# Antibody Fv variants against a Rhodococcus DUF4288 domain-containing protein

Target sequence: MTQHPTRDQPYFGIAIFELGKNDGVGCFYREDCYLIWAGDPAEAQSKFERKAGEQEYPLGAIDDQSYVKLAHLVDLAPVSDAVHTGTADLYSRHFSNIAAYRTFETLLGGDSIL

Starting Fv, with heavy chain (HC) and light chain (LC) each numbered sequentially: VH: EVQLQQSGPVLVKPGASVKISCKASGYDFTLLSMHWVRQSNGKSLEWIGRISTNYGDTSYKHNFKDKASLTVDKSSSTAYMELHSLTSEDSAVYYCARLPLSYWGQGTTLTVSS VL: QAVVTQESALTTSPGETVTLTCRSSTGAVTTDNSANWVQEKPDHLFTGLIAGTSNQQPGVPARFSGSLIGDKAALTITGAQTEDEAIYFCALDIDDEDVFGGGTKLTVL

Co-folded model of the target and the binder:
């Protein structure tokens, strides 16, 4: 019964979804972050794709016709820290334009592009 | 709308090889793995394997590892399954399905006549 | 070697609620098994209904829902309709492979 004691490792995945209505006016985007346990990178990729694909929301919410569509699989990276401790580094990404980031990030006082 | 269009029915003799195509439209082909499944006369479904459409990595069920070879052509958004050393036991309907298994091709009937 | 087991056949009536189940030989079904429910209608028409245990898929009528009940995955049809007469397969992700059950033939009389 102990077919194989899996030494799964954590991975951090980032996906982007388009959220809209069938009225053509405009859409919003949602960034999801996932913690994925897998034994190797190929299995992690498979689980990441399955999780992200499962999040698509059906059209036909009655009069609203809202939808969620997978737009991008942005990144999938291993997590080296022990996740079950009190704190862990999950993900790091480098970029060079802090002003662009502040404009984008509403939690830092940036503007919505609505 | 997501659509998976498969190649037409195939009649071959034992020992032959065949290549079945699955052309995807309505989404970014490279986002999600393509799965292959067959349905035999007993109405049972067997998972054959999957291919990462972005990276080309494959995974096969053990009994299909020497029977099937999965490939993709990103430029045409087409997945392929080649079946080798065919016998009458390989006669079935073969399907491509996108991960998650919500979208299926119309099926390709393979007949291996002795 | 994992085996996924479903009821071979169930009969219901229009307007009734029916629940189909999906069991794994390897243990209790959890969300890690990412249960998928797929409907087969005549002429090999396959449509995914539920993915990831409970996520209703695009274009699927609201009467279809997925859940875990005890140690099994379940597909519930609340208010069955005559067009729901079909074969229903579950698939479980077990050790990074999709394992299909034998299918449940649902008759709506």
């Amino acid at each position: 019964m102990t077919q194989h004691p899996t030494r799964d490792q954590p991975y951090f995945g980032i996906a982007i979804f388009e959220l809209g209505k069938n009225d053509g006016v405009g859409c919003f985007y949602r960034e999801d972050c996932y913690l994925i346990w897998a034994g190797d990178p190929a299995e992690a990729q498979s689980k990441f794709e399955r999780k992200a694909g499962e999040q698509e929301y059906p059209l036909g919410a009655i009069d609203d016709q809202s939808y969620v569509k997978l737009a991008h699989l942005v990144d999938l990276a291993p997590v080296s820290d022990a996740v079950h401790t009190g704190t862990a580094d999950l993900y790091s990404r480098h970029f060079s334009n802090i002003a662009a980031y502040r404009t984008f990030e509403t939690l830092l006082g940036g503007d919505s592009i609505l | 709308e997501v659509q998976l269009q498969q190649s037409g029915p195939v009649l071959v003799k034992p020992g032959a090889s065949v290549k079945i195509s699955c052309k995807a439209s309505g989404y970014d082909f490279t986002l999600l793995s393509m799965h292959w499944v067959r349905q035999s006369n007993g109405k049972s479904l067997e998972w054959i394997g999957r291919i990462s459409t972005n990276y080309g990595d494959t995974s096969y069920k053990h009994n299909f590892k020497d029977k099937a070879s999965l490939t993709v052509d990103k430029s045409s958004s087409t997945a392929y399954m080649e079946l080798h050393s065919l016998t009458s036991e390989d006669s079935a309907v073969y399907y491509c399905a996108r991960l998650p298994l919500s979208y299926w091709g119309q099926g390709t009937t393979l007949t291996v006549s002795s | 070697q994992a085996v996924v087991t479903q009821e071979s056949a169930l009969t219901t009536s229009p307007g009734e609620t029916v629940t189909l189940t999906c069991r794994s030989s390897t243990g209790a079904v959890t969300t890690d098994n990412s249960a998928n429910w797929v409907q087969e209608k005549p002429d090999h028409l396959f449509t995914g209904l539920i993915a990831g245990t409970s996520n209703q898929q695009p274009g699927v009528p609201a009467r279809f829902s997925g859940s875990l009940i005890g140690d099994k995955a379940a597909l519930t049809i609340t208010g069955a309709q005559t067009e729901d007469e079909a074969i229903y397969f579950c698939a479980l992700d077990i050790d990074d492979e999709d394992v299909f059950g034998g299918g449940t033939k649902l008759t709506v009389l």

All structures and outcomes here are unverified predictions from a model, not measurements.

## Mutant 1

Compared with the starting design, HC L31F, HC S33K, LC Q56Y and LC D93Y together produce far looser predicted binding. The model cannot place the mutant reliably. In the starting design, HC L31 rests against target L70, A71 and H72, HC S33 hydrogen-bonds to target E49, and LC D93 forms a salt bridge with target R50. Larger side chains may disrupt this fit.

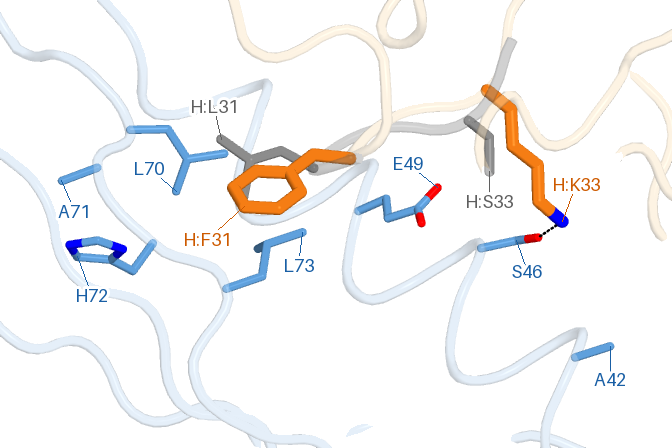
HC L31F and HC S33K near target E49, L70, A71 and H72, with old side chains gray, new ones orange and target residues blue. In every panel, a dashed line is a polar contact in that particular model; some don't hold up in repeat predictions, and the text doesn't count them.

## Mutant 2

With HC S52H and LC P58A, predicted affinity seems the same as that of the running best. The histidine gains a hydrogen bond to target Q45, and the alanine still touches target P58. Lost contacts from HC P100 and LC G52 to target E54 may cancel the gain.

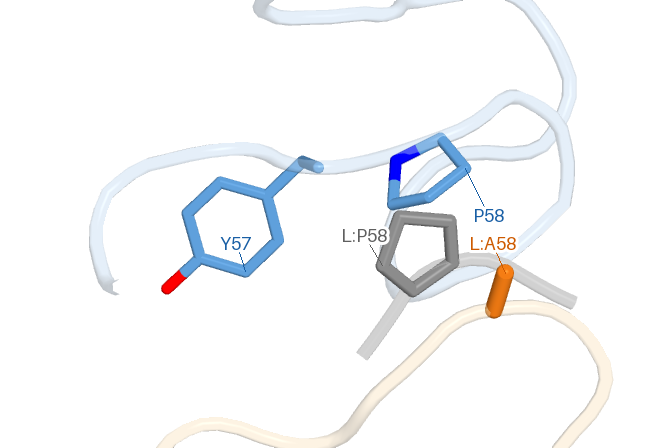
LC P58A beside target Y57 and P58.

## Mutant 3

The mutant with HC S52H, HC Y55Q, HC R98H and HC P100N is predicted to bind much worse. No dependable pose emerges. The changes replace residues that pack against target Q45, G53 and E54, and remove the arginine that pairs with target E56. The histidine at HC 52 is tolerated in mutant 2, so suspicion falls on the others.

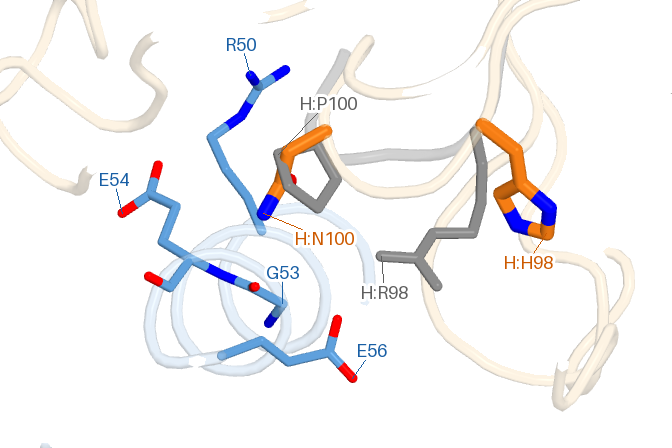
HC P100N and HC R98H, overlaid on the earlier pose, near target G53, E54 and E56.

## Mutant 4

Carrying LC D95R, the modelled complex appears as stable as the running best. Neither side chain holds a contact with the target, which probably explains why reversing the charge matters so little. The starting design remains the running best.

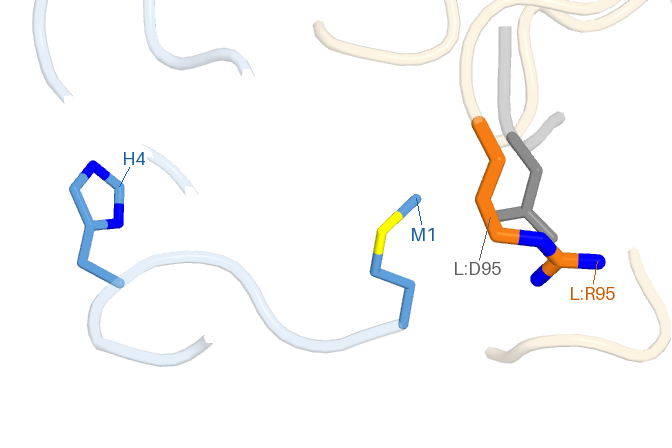
LC D95R with target M1 and H4.

## Mutant 5

Once HC L32F, HC Y55F, HC D57Y and LC G52Y are made, the predicted interaction is strengthened, and all four carry forward. HC Y57 covers target P41, A42 and Q45, where the aspartate had no lasting contact. LC Y52 trades a backbone hydrogen bond to target E54 for packing across target R50, G53 and E54. HC F32 keeps only target L70, while HC F55 stays on target Q45. The binder shifts and loses the salt bridge from HC R98 to target E56, so added aromatic surface seems to outweigh that loss.

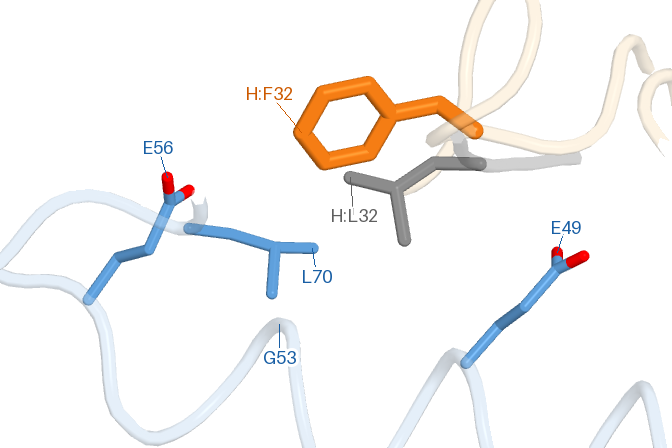
HC L32F near target E49, G53, E56 and L70.

## Mutant 6

LC D93W with LC D95R produces tighter predicted binding, and the pair joins the running best. The tryptophan gives up the salt bridge to target R50 and lies against target K47 and R50, whose long, positively charged side chains suit an aromatic face. HC R50 also gains a hydrogen bond to the backbone of target A42. LC R95 makes no steady contact and is neutral in mutant 4, so the tryptophan is the likelier cause.

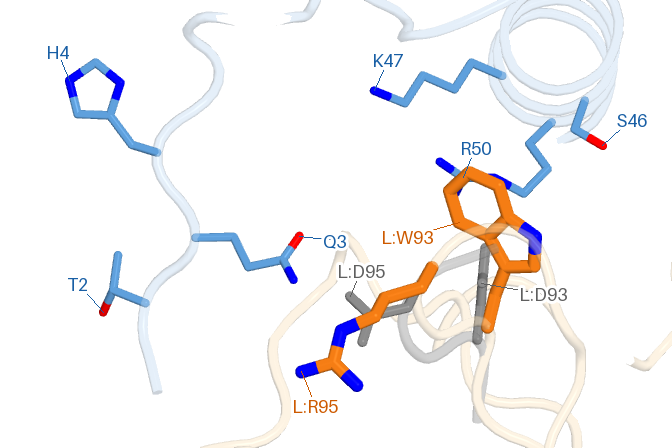
LC D93W and LC D95R, with target residues including S46, K47 and R50.

## Mutant 7

The LC S34N, LC W93R mutant's computed affinity is far below that of the running best. The asparagine packs against target R50, but the arginine puts a positive charge next to that same residue. Repulsion and the missing ring plausibly both hurt.

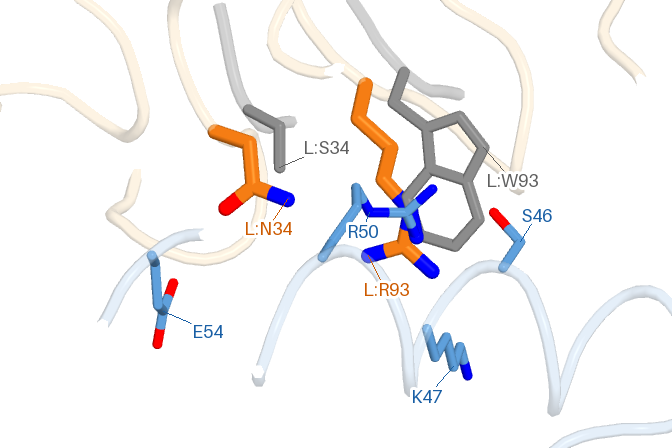
LC W93R and LC S34N near target K47, R50 and E54.

## Mutant 8

The mutant with HC L99G and LC W93D is expected to bind much worse. The aspartate restores the salt bridge to target R50 but gives up the tryptophan's packing, and the glycine loses the leucine's contact with target E49. Charge pairing apparently cannot make up for both losses.

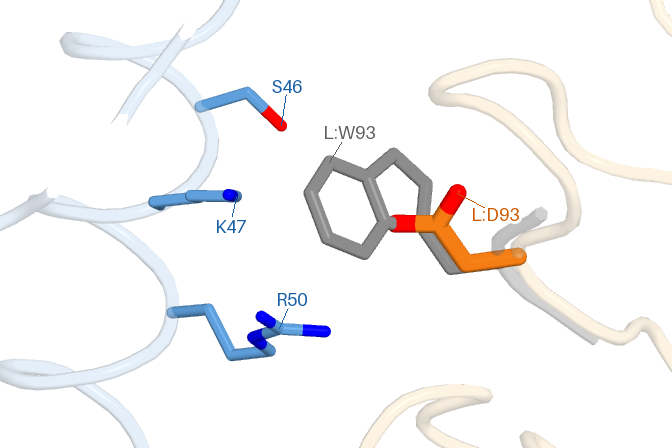
LC W93D near target S46, K47 and R50.

## Mutant 9

Carrying HC N54L and LC D96Y, the predicted complex appears as stable as the running best. The tyrosine removes a negative charge near target D40 and packs against target E43 and K47, but forfeits a hydrogen bond to target S46, perhaps an even trade. HC 54 only grazes the target in either form.

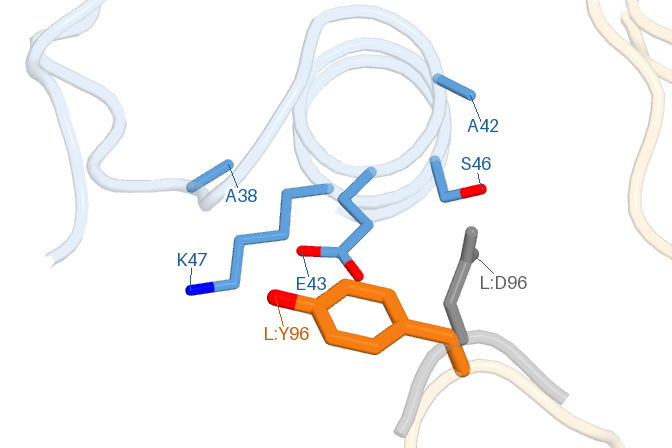
LC D96Y near target E43, S46 and K47.

## Mutant 10

Once LC P58L and LC R95L are made, the modelled interaction is preserved. LC L58 touches target P58 as the proline does, and LC 95 still has no stable contact.

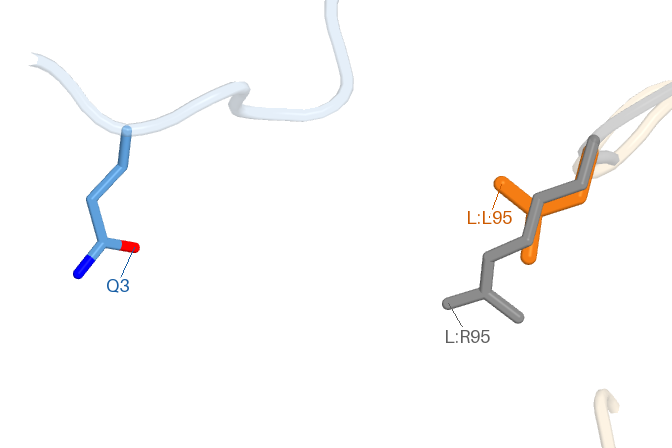
LC R95L with target Q3.

## Mutant 11

LC Y52G, compared with the running best, produces far looser predicted binding. Packing across target R50, G53 and E54 shrinks to a faint touch on target E54, and the binder moves. New hydrogen bonds from HC S52 to target E49 and from LC S34 to target E54 do not compensate. As the only change, this isolates the tyrosine's value.

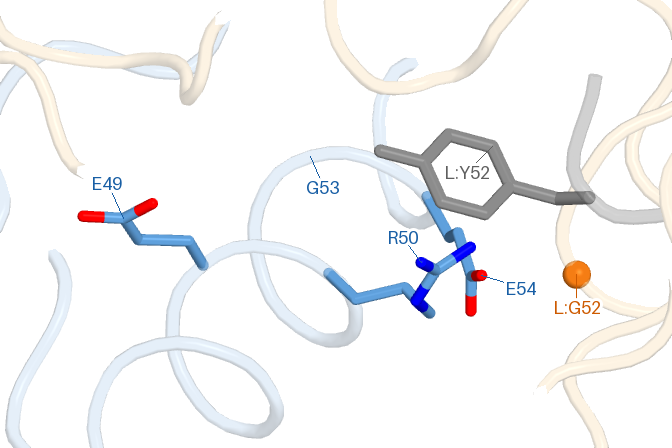
LC Y52G near target R50, G53 and E54.

## Mutant 12

With LC P58R and LC D96S, computed affinity seems unchanged. The arginine maintains contact with target P58. The serine sheds both the like charge near target D40 and the hydrogen bond to target S46, and scarcely reaches target E43. Both positions look permissive.

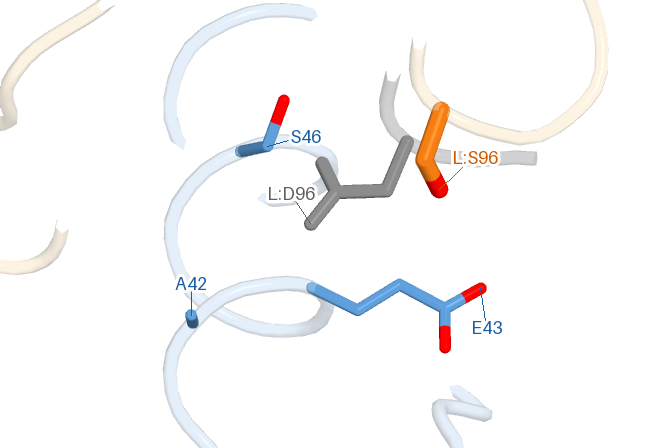
LC D96S near target A42, E43 and S46.

## Mutant 13

The HC N54G, LC Y52G mutant is predicted to bind worse. The tyrosine's packing disappears again, and the shifted binder loses contacts from HC S33 and HC L99 to target E49. The drop is smaller than with LC Y52G alone; new packing by HC L31 on target L73 and HC F32 on target G53 may cushion it.

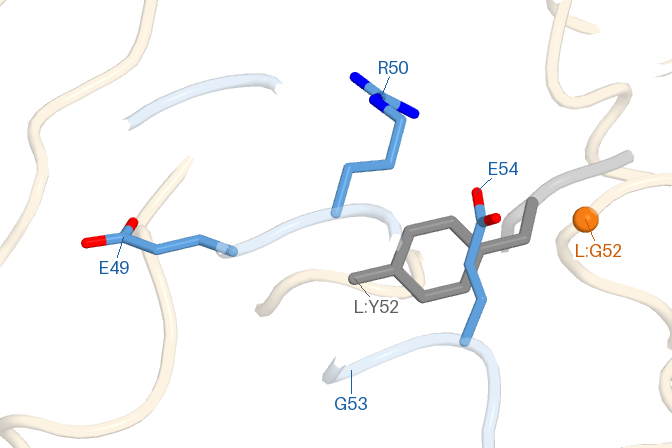
LC Y52G with target E49, R50, G53 and E54.

## Mutant 14

Carrying HC F32H, LC T26I, LC Y52V and LC P58Q, the modelled complex appears less stable than the running best. The valine reaches only target E54, and the histidine merely brushes target L70. The pose changes, bringing back the salt bridge from HC R98 to target E56, and the glutamine hydrogen-bonds to the backbone of target L59. These polar gains seem to be worth less than the lost packing.

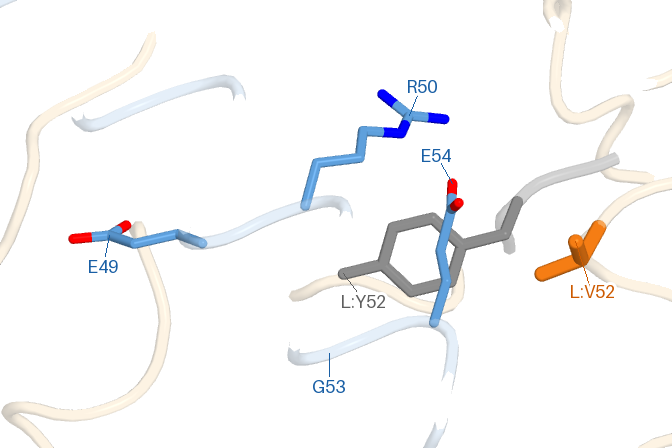
LC Y52V near target R50, G53 and E54.

## Mutant 15

Once HC F32L, HC Y57S, LC Y52G and LC W93D are made, the predicted interaction is severely undermined. Several starting contacts return, including salt bridges to target R50 and E56. However, the serine leaves target P41, A42 and Q45, and the LC rings are gone, again suggesting that aromatic coverage matters more here.

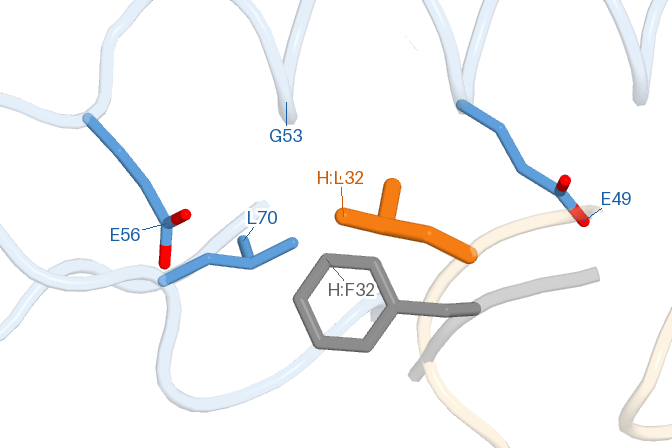
HC F32L near target E49, G53 and L70.

## Mutant 16

HC T53P produces tighter predicted binding and becomes the running best. Neither residue has a steady contact with the target, so contacts do not explain the gain. Proline may stiffen CDR-H2 in a useful shape.

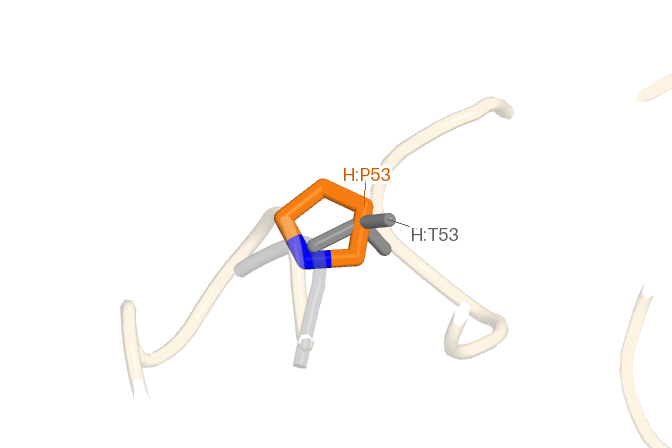
HC T53P, with no target residue close enough to draw.

## Mutant 17

With HC F32Y, HC S52K, HC Y57F and LC Y52R, predicted affinity is far lower than that of the running best. The model finds no trustworthy placement. The lysine replaces a small hydrogen-bond partner of target Q45, and the arginine replaces a ring beside target R50, so crowding and repulsion are possible causes.

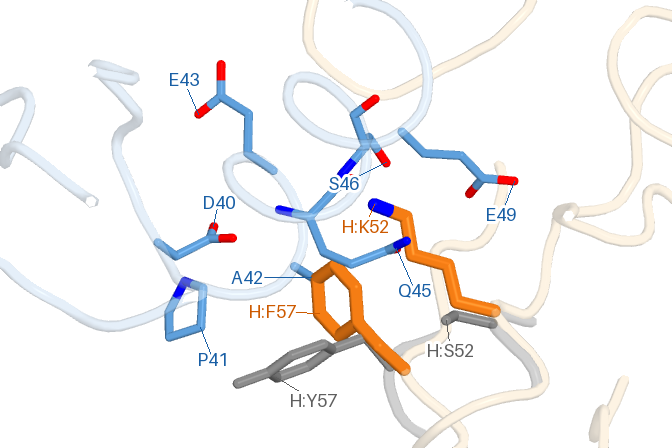
HC Y57F and HC S52K, overlaid on the earlier pose, near target P41, A42, Q45 and E49.

## Final design

Mutant 16 is the overall best, carrying HC L32F, T53P, Y55F and D57Y with LC G52Y, D93W and D95R. It is predicted to bind far better than the starting design, with moderate confidence in the modelled interface.

Final sequence: VH: EVQLQQSGPVLVKPGASVKISCKASGYDFTLFSMHWVRQSNGKSLEWIGRISPNFGYTSYKHNFKDKASLTVDKSSSTAYMELHSLTSEDSAVYYCARLPLSYWGQGTTLTVSS VL: QAVVTQESALTTSPGETVTLTCRSSTGAVTTDNSANWVQEKPDHLFTGLIAYTSNQQPGVPARFSGSLIGDKAALTITGAQTEDEAIYFCALWIRDEDVFGGGTKLTVL

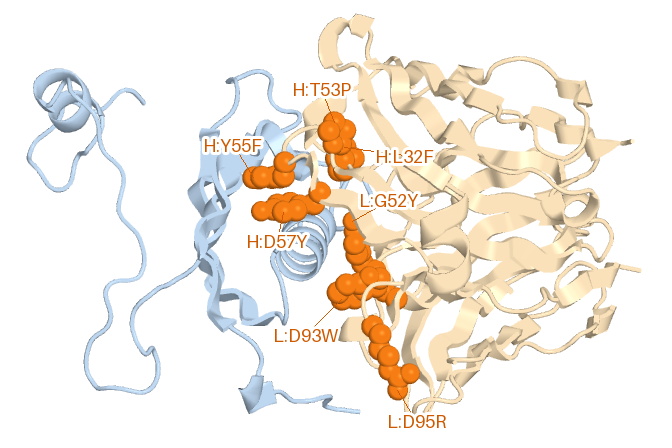
The final complex, with the target pale blue, the binder pale orange and changed side chains as orange spheres.

## What the target wants

The predictions favor aromatic side chains along the target's helical stretch from P41 to E54. The evidence is strongest for tyrosine at LC 52, over target R50, G53 and E54, followed by tryptophan at LC 93, against target K47 and R50. HC Y57 on target P41, A42 and Q45, HC F55 on target Q45, F48 and L73, and HC F32 on target L70 extend this coverage, though none is tested alone.

The favored design also keeps leucines at HC 31 and HC 99, hydrogen bonds from HC S33 to target E49 and from HC R50 and HC S52 to target Q45, and a salt bridge from LC D98 to target R50. Proline is preferred at HC 53, while LC 58, 95 and 96 tolerate varied side chains.

The predictions argue against shrinking LC 52, placing positive charge beside target R50, and giving up aromatic packing to recover salt bridges.